Mutations in an antibody Fv modelled against a Cro/CI family regulator

The starting design was an antibody Fv set against a Cro/CI family transcriptional regulator from Neisseriales, with both antibody chains facing a largely helical surface. The binding verdicts below came from evaluating the interfaces of predicted structures, so neither structures nor outcomes were measured.

Target: MKKSIVLAYFGGVTKTANALKVKQPSVSLWPDELPFSVLGRIAHFQPEAWRDLAGSELVSKPPSGDDSIE

Starting design: VH: QVQLQESGPGLVKPSETLSLTCTVSGYSISDYYQLGWIRQPPGKGLEWIGSIFSLGITGYNPSLKTRVTISVDTSKNQFSLKLSSVTAADTAVYYCARFQNYADEDDPDGDPGEEIWGQGTMVTVSS VL: QSALTQPPSASGSPGQSVTISCTGTSSDVGRYGLVSWYQQHPGKAPKLMIYEDSERPSGVPDRFSGSKSGNTASLTVSGLQAEDEADYYCSSDTNVKSYVFGGGTKLTVL

In silico complex, binder last:
Amino acid sequence: MKKSIVLAYFGGVTKTANALKVKQPSVSLWPDELPFSVLGRIAHFQPEAWRDLAGSELVSKPPSGDDSIE
Amino acid sequence: QVQLQESGPGLVKPSETLSLTCTVSGYSISDYYQLGWIRQPPGKGLEWIGSIFSLGITGYNPSLKTRVTISVDTSKNQFSLKLSSVTAADTAVYYCARFQNYADEDDPDGDPGEEIWGQGTMVTVSS
Amino acid sequence: QSALTQPPSASGSPGQSVTISCTGTSSDVGRYGLVSWYQQHPGKAPKLMIYEDSERPSGVPDRFSGSKSGNTASLTVSGLQAEDEADYYCSSDTNVKSYVFGGGTKLTVL
């Protein structure tokens, strides 16, 4: 799941940070492909958003957690 | 009180499929938590096998992903691990877990959720 | 055998403090690693001691503390007690290595 899709869903970095109960700098530092811990945080704090966002991923593997991103 | 309990055969023959079930009590797994499998070979460290979220999204350890399937049966409140084509290297204690540890910045005294592990089950791969 | 490097052992006397290191990379511990620490007694499942680098679950004594600087996370156990003798594992989630554990540190209370 791409960070840009999540940011667009919530309406930017600040709104995403508030929705997910984290500090804004944490969101800014997230990689483009979101880690499992971030996906779990969405599912935990924003279950409706998780259903909407994960619905677009139902035909594919989870976000690329097994590849190097550098 | 949430509890997780692993069950399945303790002995599996080489080349066969290792199949384990985790039974969850005190919590409905239809909720939005990460459920996972971890193993520990005797005298060695912990190894993440894979995780499954609500709606069936999965992630697998790249070293195992061609042989691993994790699935959920919400009607039985269970989730399972299948590991195909096992060898002696797959001998380990297998744990199931619910990963739920998210601090709430808006409520520092709030419950971050609960990370719960099963007690583990030993699986031996041997002729 | 893991992406995260821990010393294989550590020791201290009752009442002293011990620090266990967990070294990763800028792609895990250092960038977006929500580092966790686990305690494991022989024959038992791991118990979560620290999550999100420095947070303690309910019921974990405050003599267990976590910190992070750069690509190295640290678990400090102060006021050592005999019951603290166990194996300790760090972990991090990451796109680089998916979800990874450290190799473990055996803590001995002398």

Numbering runs sequentially along each chain rather than following an antibody scheme. In CDR-H2, heavy-chain Phe53 lay against target Phe36, Leu39, Gly40 and Trp50. CDR-H3 reached from target Lys21 to Phe45, and light-chain Glu52 formed a salt bridge with target Arg41. Each design was compared with the baseline, the best design up to that point.

The first design had isoleucine in place of heavy-chain Tyr102, asparagine in place of heavy-chain Asp106 and proline in place of light-chain Val96. The CDR-H3 tyrosine had packed against target Gly40, Arg41, His44 and Phe45, the aspartate had grazed target Lys21, and the valine had made no lasting contact. In silico, these mutations lowered affinity sharply. No reliable pose emerged. Losing the broad aromatic ring was a plausible cause, though it was not tested alone.

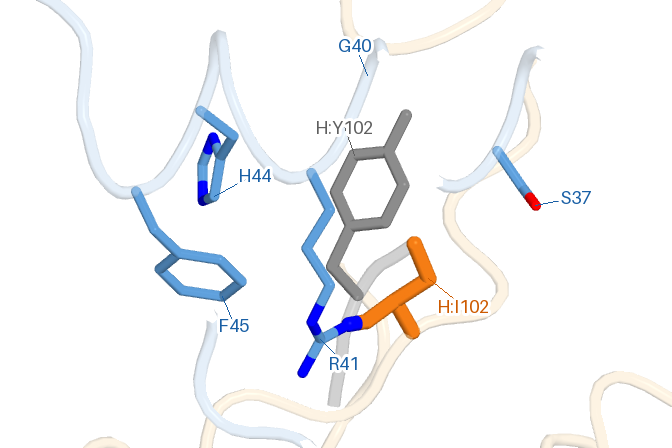
Isoleucine in place of heavy-chain Tyr102 near target Gly40, Arg41, His44 and Phe45, with the old side chain gray, the new one orange and target residues blue. The close-ups each come from a single predicted structure, whose polar contacts are dashed; only those that persist from model to model count as bonds in the text.

Glutamate was tried in place of heavy-chain Tyr32, a CDR-H1 residue that had rested on target Ala43, Pro47 and Arg51 and hydrogen-bonded to the arginine. The substitution greatly reduced predicted affinity. The complex could not be modelled with confidence, perhaps because a carboxylate suited the nonpolar alanine and proline poorly, despite the positive charge nearby.

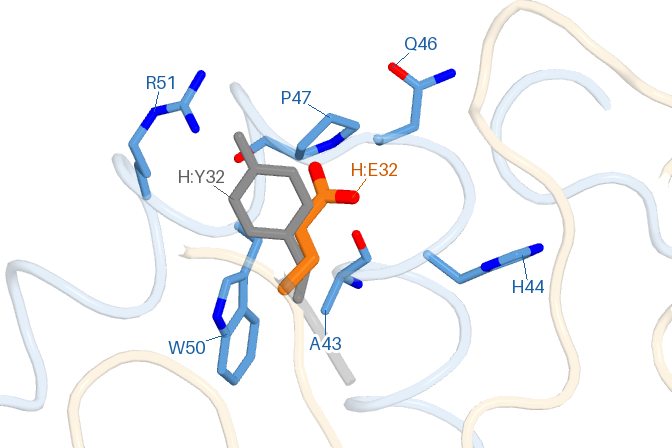
Glutamate in place of heavy-chain Tyr32, overlaid on the earlier pose near target Ala43, Pro47 and Arg51.

Another design combined tryptophan in place of heavy-chain Thr58, isoleucine in place of heavy-chain Gly59 and arginine in place of light-chain Asn95. The threonine had lacked steady contacts, the glycine had brushed target Phe36, and the asparagine had brushed target Pro31 and Glu33. With these mutations, modelled binding appeared diminished. The pose was uncertain, and the slight original contacts did not explain the loss.

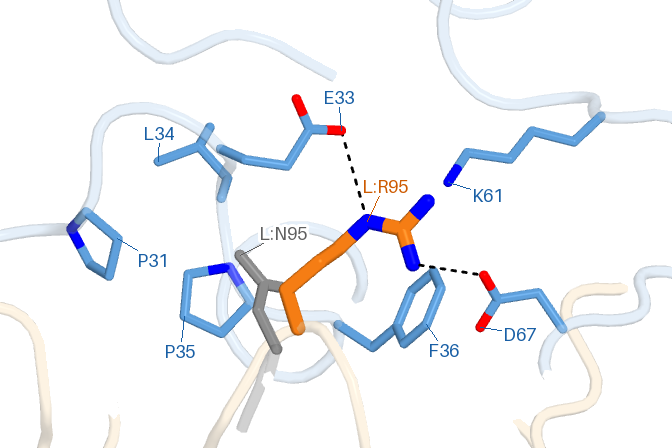
Arginine in place of light-chain Asn95, with target Pro31, Glu33 and Phe36.

Next came serine in place of heavy-chain Phe53, glutamate in place of heavy-chain Pro112 and tyrosine in place of light-chain Arg31. The phenylalanine had covered the hydrophobic patch around target Phe36 and Trp50, while the other two had only skimmed target His44 and Leu29, respectively. The predicted change in binding was a decrease. No dependable pose was found. A small polar serine would probably leave the patch exposed, although the other mutations may have contributed.

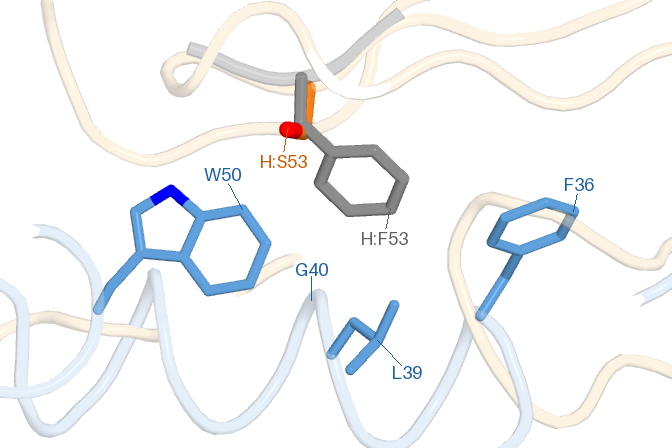
Serine in place of heavy-chain Phe53, overlaid on the earlier pose with target Phe36, Leu39, Gly40 and Trp50.

One design carried heavy-chain tryptophan in place of Tyr32, glutamate in place of Ser54 and serine in place of Asp104. The tyrosine had met target Ala43, Pro47 and Arg51, Ser54 had hydrogen-bonded to target Trp50, and the aspartate had touched target Lys21 and Phe45. This variant was expected to bind less well. Its placement was unresolved, and with three contacting residues changed, no single cause could be assigned.

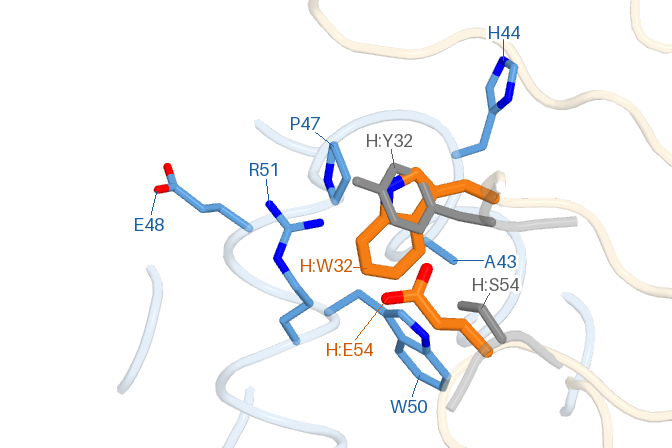
Tryptophan in place of heavy-chain Tyr32 and glutamate in place of heavy-chain Ser54, overlaid on the earlier pose near target Pro47, Trp50 and Arg51.

Isoleucine in place of heavy-chain Tyr32 was combined with alanine in place of heavy-chain Glu105 and tryptophan in place of light-chain Tyr32. The heavy-chain tyrosine had lain on target Ala43, Pro47 and Arg51, and the light-chain tyrosine on target Pro31. The glutamate had packed on target Val22 and Lys23 and hydrogen-bonded to the backbones of Lys21 and Lys23. The prediction indicated an affinity gain, and this design became the baseline. The isoleucine made no steady contact, so the old tyrosine's contacts were apparently dispensable. The alanine kept the main-chain bond to target Lys21 and packed against both lysines, while heavy-chain Asp106 settled against Lys21. The tryptophan spanned target Pro31 and Pro35. Aromatic rings stack well on prolines, which may have helped, but the mutations were not separated.

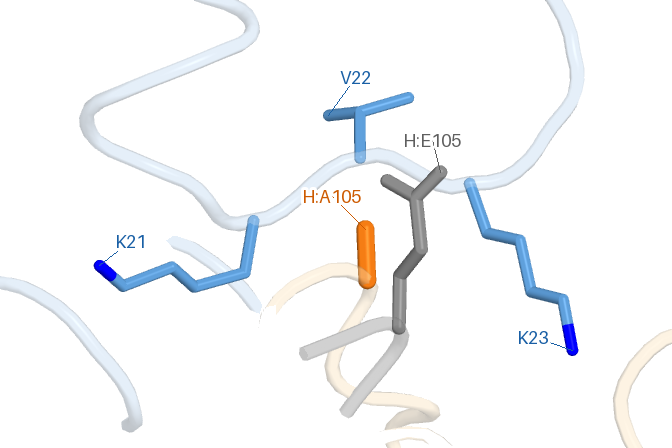
Alanine in place of heavy-chain Glu105, with target Lys21, Val22 and Lys23.

Tyrosine was then put in place of heavy-chain Asp104, which had packed against target Lys21 and Phase-neighboring Phe45. In silico, this mutation lowered affinity substantially. No trustworthy pose remained, suggesting that the site could not accommodate a large ring or that it favored a negative charge near the lysine.

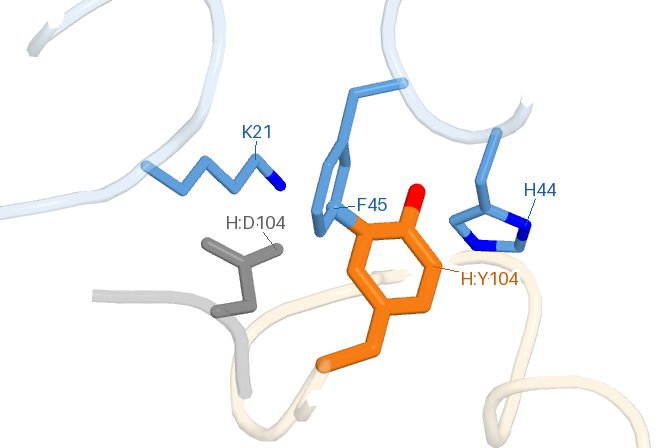
Tyrosine in place of heavy-chain Asp104, with target Lys21, His44 and Phe45.

A further design had heavy-chain arginine in place of Ser54, aspartate in place of Ala105 and proline in place of Asp106. The serine had hydrogen-bonded to target Trp50, the alanine had bonded to the backbone of target Lys21, and Asp106 had formed a salt bridge with that lysine. The substitutions markedly reduced computed affinity. The pose was undetermined. Proline removes the charge and restricts the backbone, so it may have disturbed the loop's hold on the lysine.

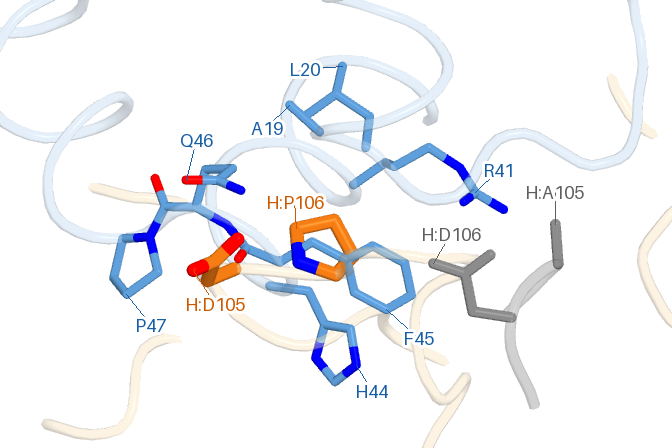
Aspartate in place of heavy-chain Ala105 and proline in place of heavy-chain Asp106, overlaid on the earlier pose near target Leu20, Arg41 and Phe45.

Glycine was introduced in place of both heavy-chain Leu55 and heavy-chain Ala103, with glutamine in place of light-chain Asp93. The leucine had contacted target Arg51 and Ala54, the alanine had made a backbone hydrogen bond to target Arg41, and the aspartate had touched target Pro35 and hydrogen-bonded to Ser37. With these changes, predicted binding appeared much diminished. No convincing pose was obtained. Lost packing, more flexible loops and the missing carboxylate were all possible causes.

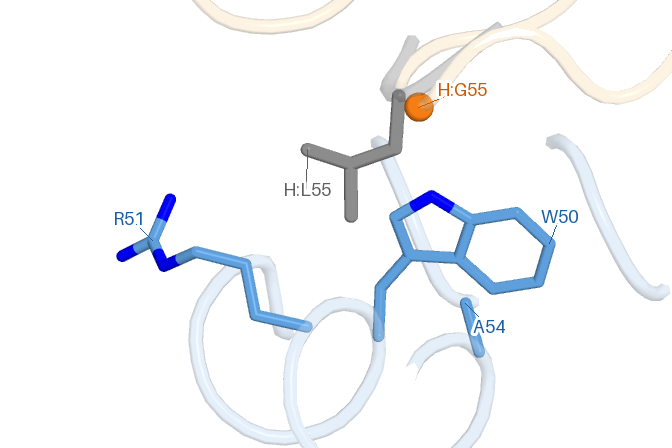
Glycine in place of heavy-chain Leu55, overlaid on the earlier pose with target Trp50, Arg51 and Ala54.

Threonine was tested in place of heavy-chain Gly59, which had grazed target Phe36. The computed change in binding was negligible, and the baseline stayed. The threonine likewise only grazed the ring, suggesting room for a small side chain but little to gain. Elsewhere, light-chain Arg31 and Lys97 reached target Leu29 and Glu33, respectively, while heavy-chain Ser54 lost its hydrogen bond to target Trp50.

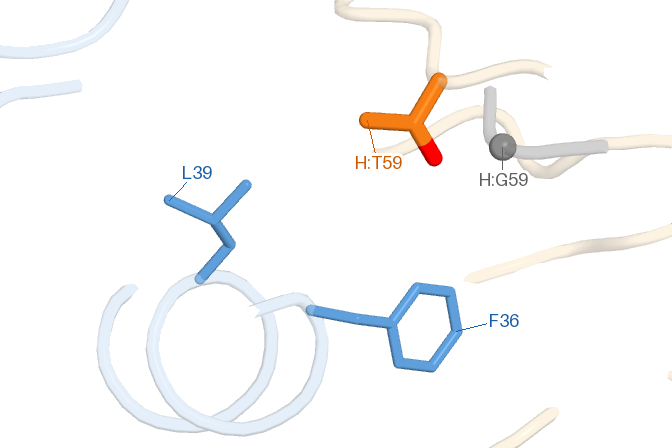
Threonine in place of heavy-chain Gly59, with target Phe36 and Leu39.

Aspartate was placed at heavy-chain position 103, in place of the alanine that had made a backbone hydrogen bond to target Arg41. This variant was predicted to bind more weakly. Its pose was unreliable. Although an acid might seem suited to an arginine, the original contact ran through the backbone, and a larger, charged side chain may have upset its geometry.

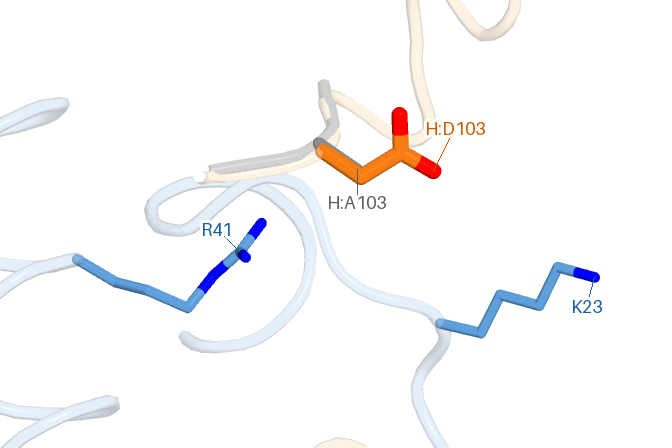
Aspartate in place of heavy-chain Ala103, with target Lys23 and Arg41.

In CDR-L3, glutamate was tried in place of light-chain Asp93, which had touched target Pro35 and hydrogen-bonded to the backbone and side chain of target Ser37. The model pointed to an affinity gain, and the mutation joined the baseline. Glutamate kept those contacts and added a hydrogen bond to the backbone of target Phe36. Its extra methylene probably brought the carboxylate closer to the start of that helix, where exposed amide groups favor a negative charge. Heavy-chain Gln34 and Ser51 also gained contact with target Phe36, and heavy-chain Tyr102 with target Ser37, although heavy-chain Ser54 lost its bond to target Trp50.

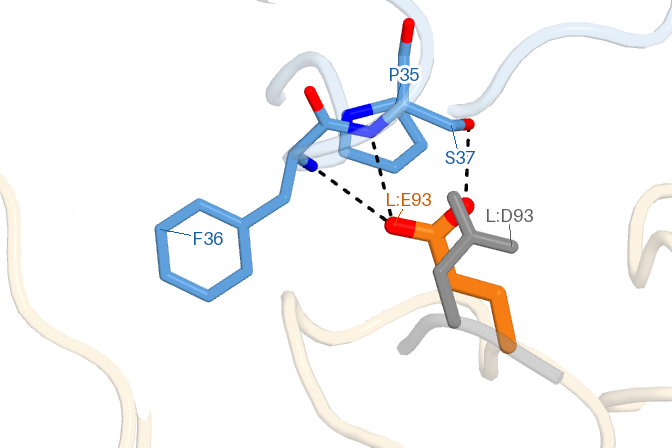
Glutamate in place of light-chain Asp93, with target Pro35, Phe36 and Ser37.

Arginine in place of heavy-chain Tyr33 accompanied glutamine in place of heavy-chain Ala103 and methionine in place of light-chain Trp32. The tyrosine had brushed target His44, the alanine had bonded to target Arg41, and the tryptophan had covered target Pro25, Trp30, Pro31, Pro35 and Val38. In silico, the combination lowered affinity severely. The pose shifted, leaving the arginine without steady contact, the glutamine skimming target Arg41 and Phe45, and the methionine on target Leu29 alone. Heavy-chain Tyr102 and Asp104 also lost contacts. Weakened anchoring by both chains was the likely explanation.

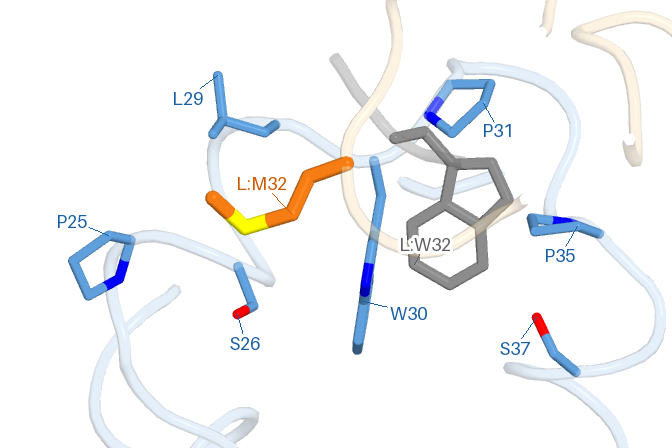
Methionine in place of light-chain Trp32, with target Pro25, Leu29, Trp30, Pro31 and Pro35.

Glutamate was introduced in place of heavy-chain Gly110, a CDR-H3 residue with no consistent target contact. The substitution was essentially neutral for predicted affinity and was not kept. The glutamate made no steady contact either, presumably because this part of the loop lay away from the target.

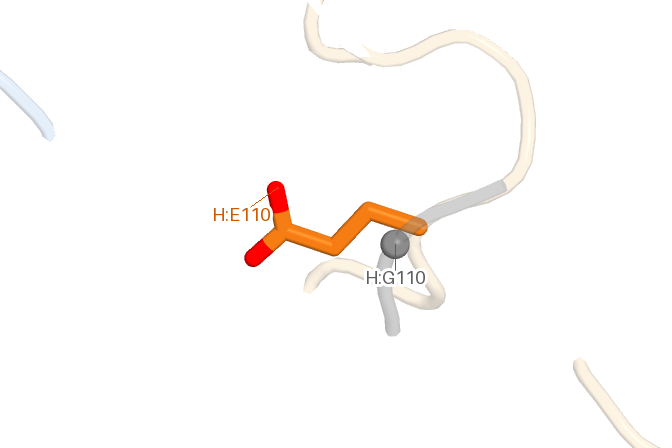
Glutamate in place of heavy-chain Gly110, with the old binder overlaid on the new pose and no target residue near enough to draw.

Aspartate in place of heavy-chain Tyr33 was combined with arginine in place of light-chain Asn95 and alanine in place of light-chain Val96. The tyrosine had grazed target His44, the asparagine had packed on target Pro31, and the valine had lacked steady contacts. With these mutations, modelled binding appeared enhanced, and all three entered the baseline. None of the new residues touched the target consistently, but the pose shifted. Heavy-chain Asp31 gained a salt bridge with target Arg51 and a backbone hydrogen bond to target Trp50, while light-chain Trp32 left target Trp30 and Val38. The benefit therefore seemed indirect and could not be credited to one mutation.

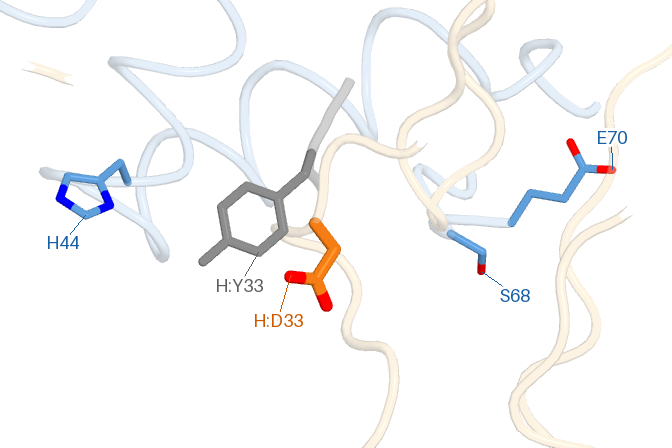
Aspartate in place of heavy-chain Tyr33, with target His44, Ser68 and Glu70.

Alanine in place of heavy-chain Ile57 came with tyrosine in place of light-chain Trp32 and methionine in place of light-chain Leu34. The isoleucine had packed against target Trp50, Ala54 and Leu58, the tryptophan against target Pro31 and Pro35, and the leucine against target Gln24 and Pro25. The predicted change in binding was a large decrease. The tyrosine still met both prolines, but the alanine only brushed target Phe36 and Trp50, and the methionine made no lasting contact. Heavy-chain Ala105 traded its packing on target Lys21 and Lys23 for Val22, and light-chain Glu52 lost a hydrogen bond to target Gln24. Reduced hydrophobic packing probably accounted for much of the decline.

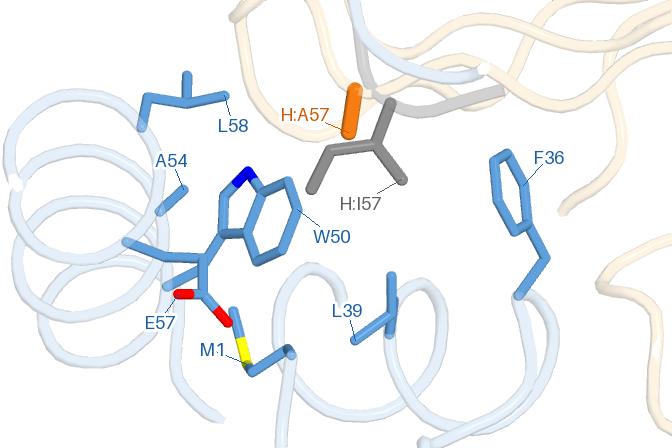
Alanine in place of heavy-chain Ile57, with target Phe36, Trp50, Ala54 and Leu58.

The best design overall thus carried heavy-chain Ile32, Asp33 and Ala105 with light-chain Trp32, Glu93, Arg95 and Ala96. It was predicted to bind far better than the start, with moderate confidence in the modelled interface.

Final design: VH: QVQLQESGPGLVKPSETLSLTCTVSGYSISDIDQLGWIRQPPGKGLEWIGSIFSLGITGYNPSLKTRVTISVDTSKNQFSLKLSSVTAADTAVYYCARFQNYADADDPDGDPGEEIWGQGTMVTVSS VL: QSALTQPPSASGSPGQSVTISCTGTSSDVGRWGLVSWYQQHPGKAPKLMIYEDSERPSGVPDRFSGSKSGNTASLTVSGLQAEDEADYYCSSETRAKSYVFGGGTKLTVL

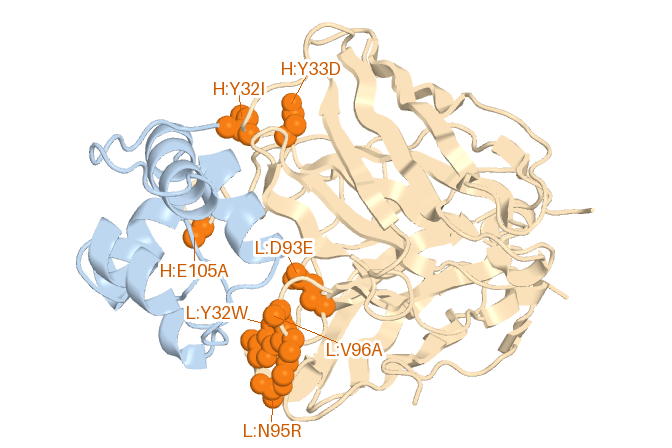
The whole final complex, with the target pale blue, the binder pale orange and side chains that differ from the start as orange spheres.

The predictions favored hydrophobic coverage of the target's helical face, though much of the evidence came from combined mutations. Heavy-chain Phe53 and Ile57 covered the region around target Phe36 and Trp50, heavy-chain Tyr102 lay across target Gly40, Arg41, His44 and Phe45, and heavy-chain Ile32 finally rested on target Ala43 and Pro47. An aromatic ring at light-chain position 32 suited target Pro31 and Pro35, as light-chain Leu34 suited target Pro25.

Around this core, the models favored well-placed acids. Light-chain Glu93, beside target Phe36 and Ser37, gave the only gain traced to a single mutation. Heavy-chain Asp104 and Asp106 met target Lys21, light-chain Glu52 met target Arg41, and heavy-chain Asp31 met target Arg51. Alanine sufficed at heavy-chain positions 103 and 105, where the hydrogen bonds ran through the backbone. The predictions argued against glutamate at heavy-chain position 32, aspartate at 103 and tyrosine at 104, and, less directly, against shrinking the hydrophobic anchors.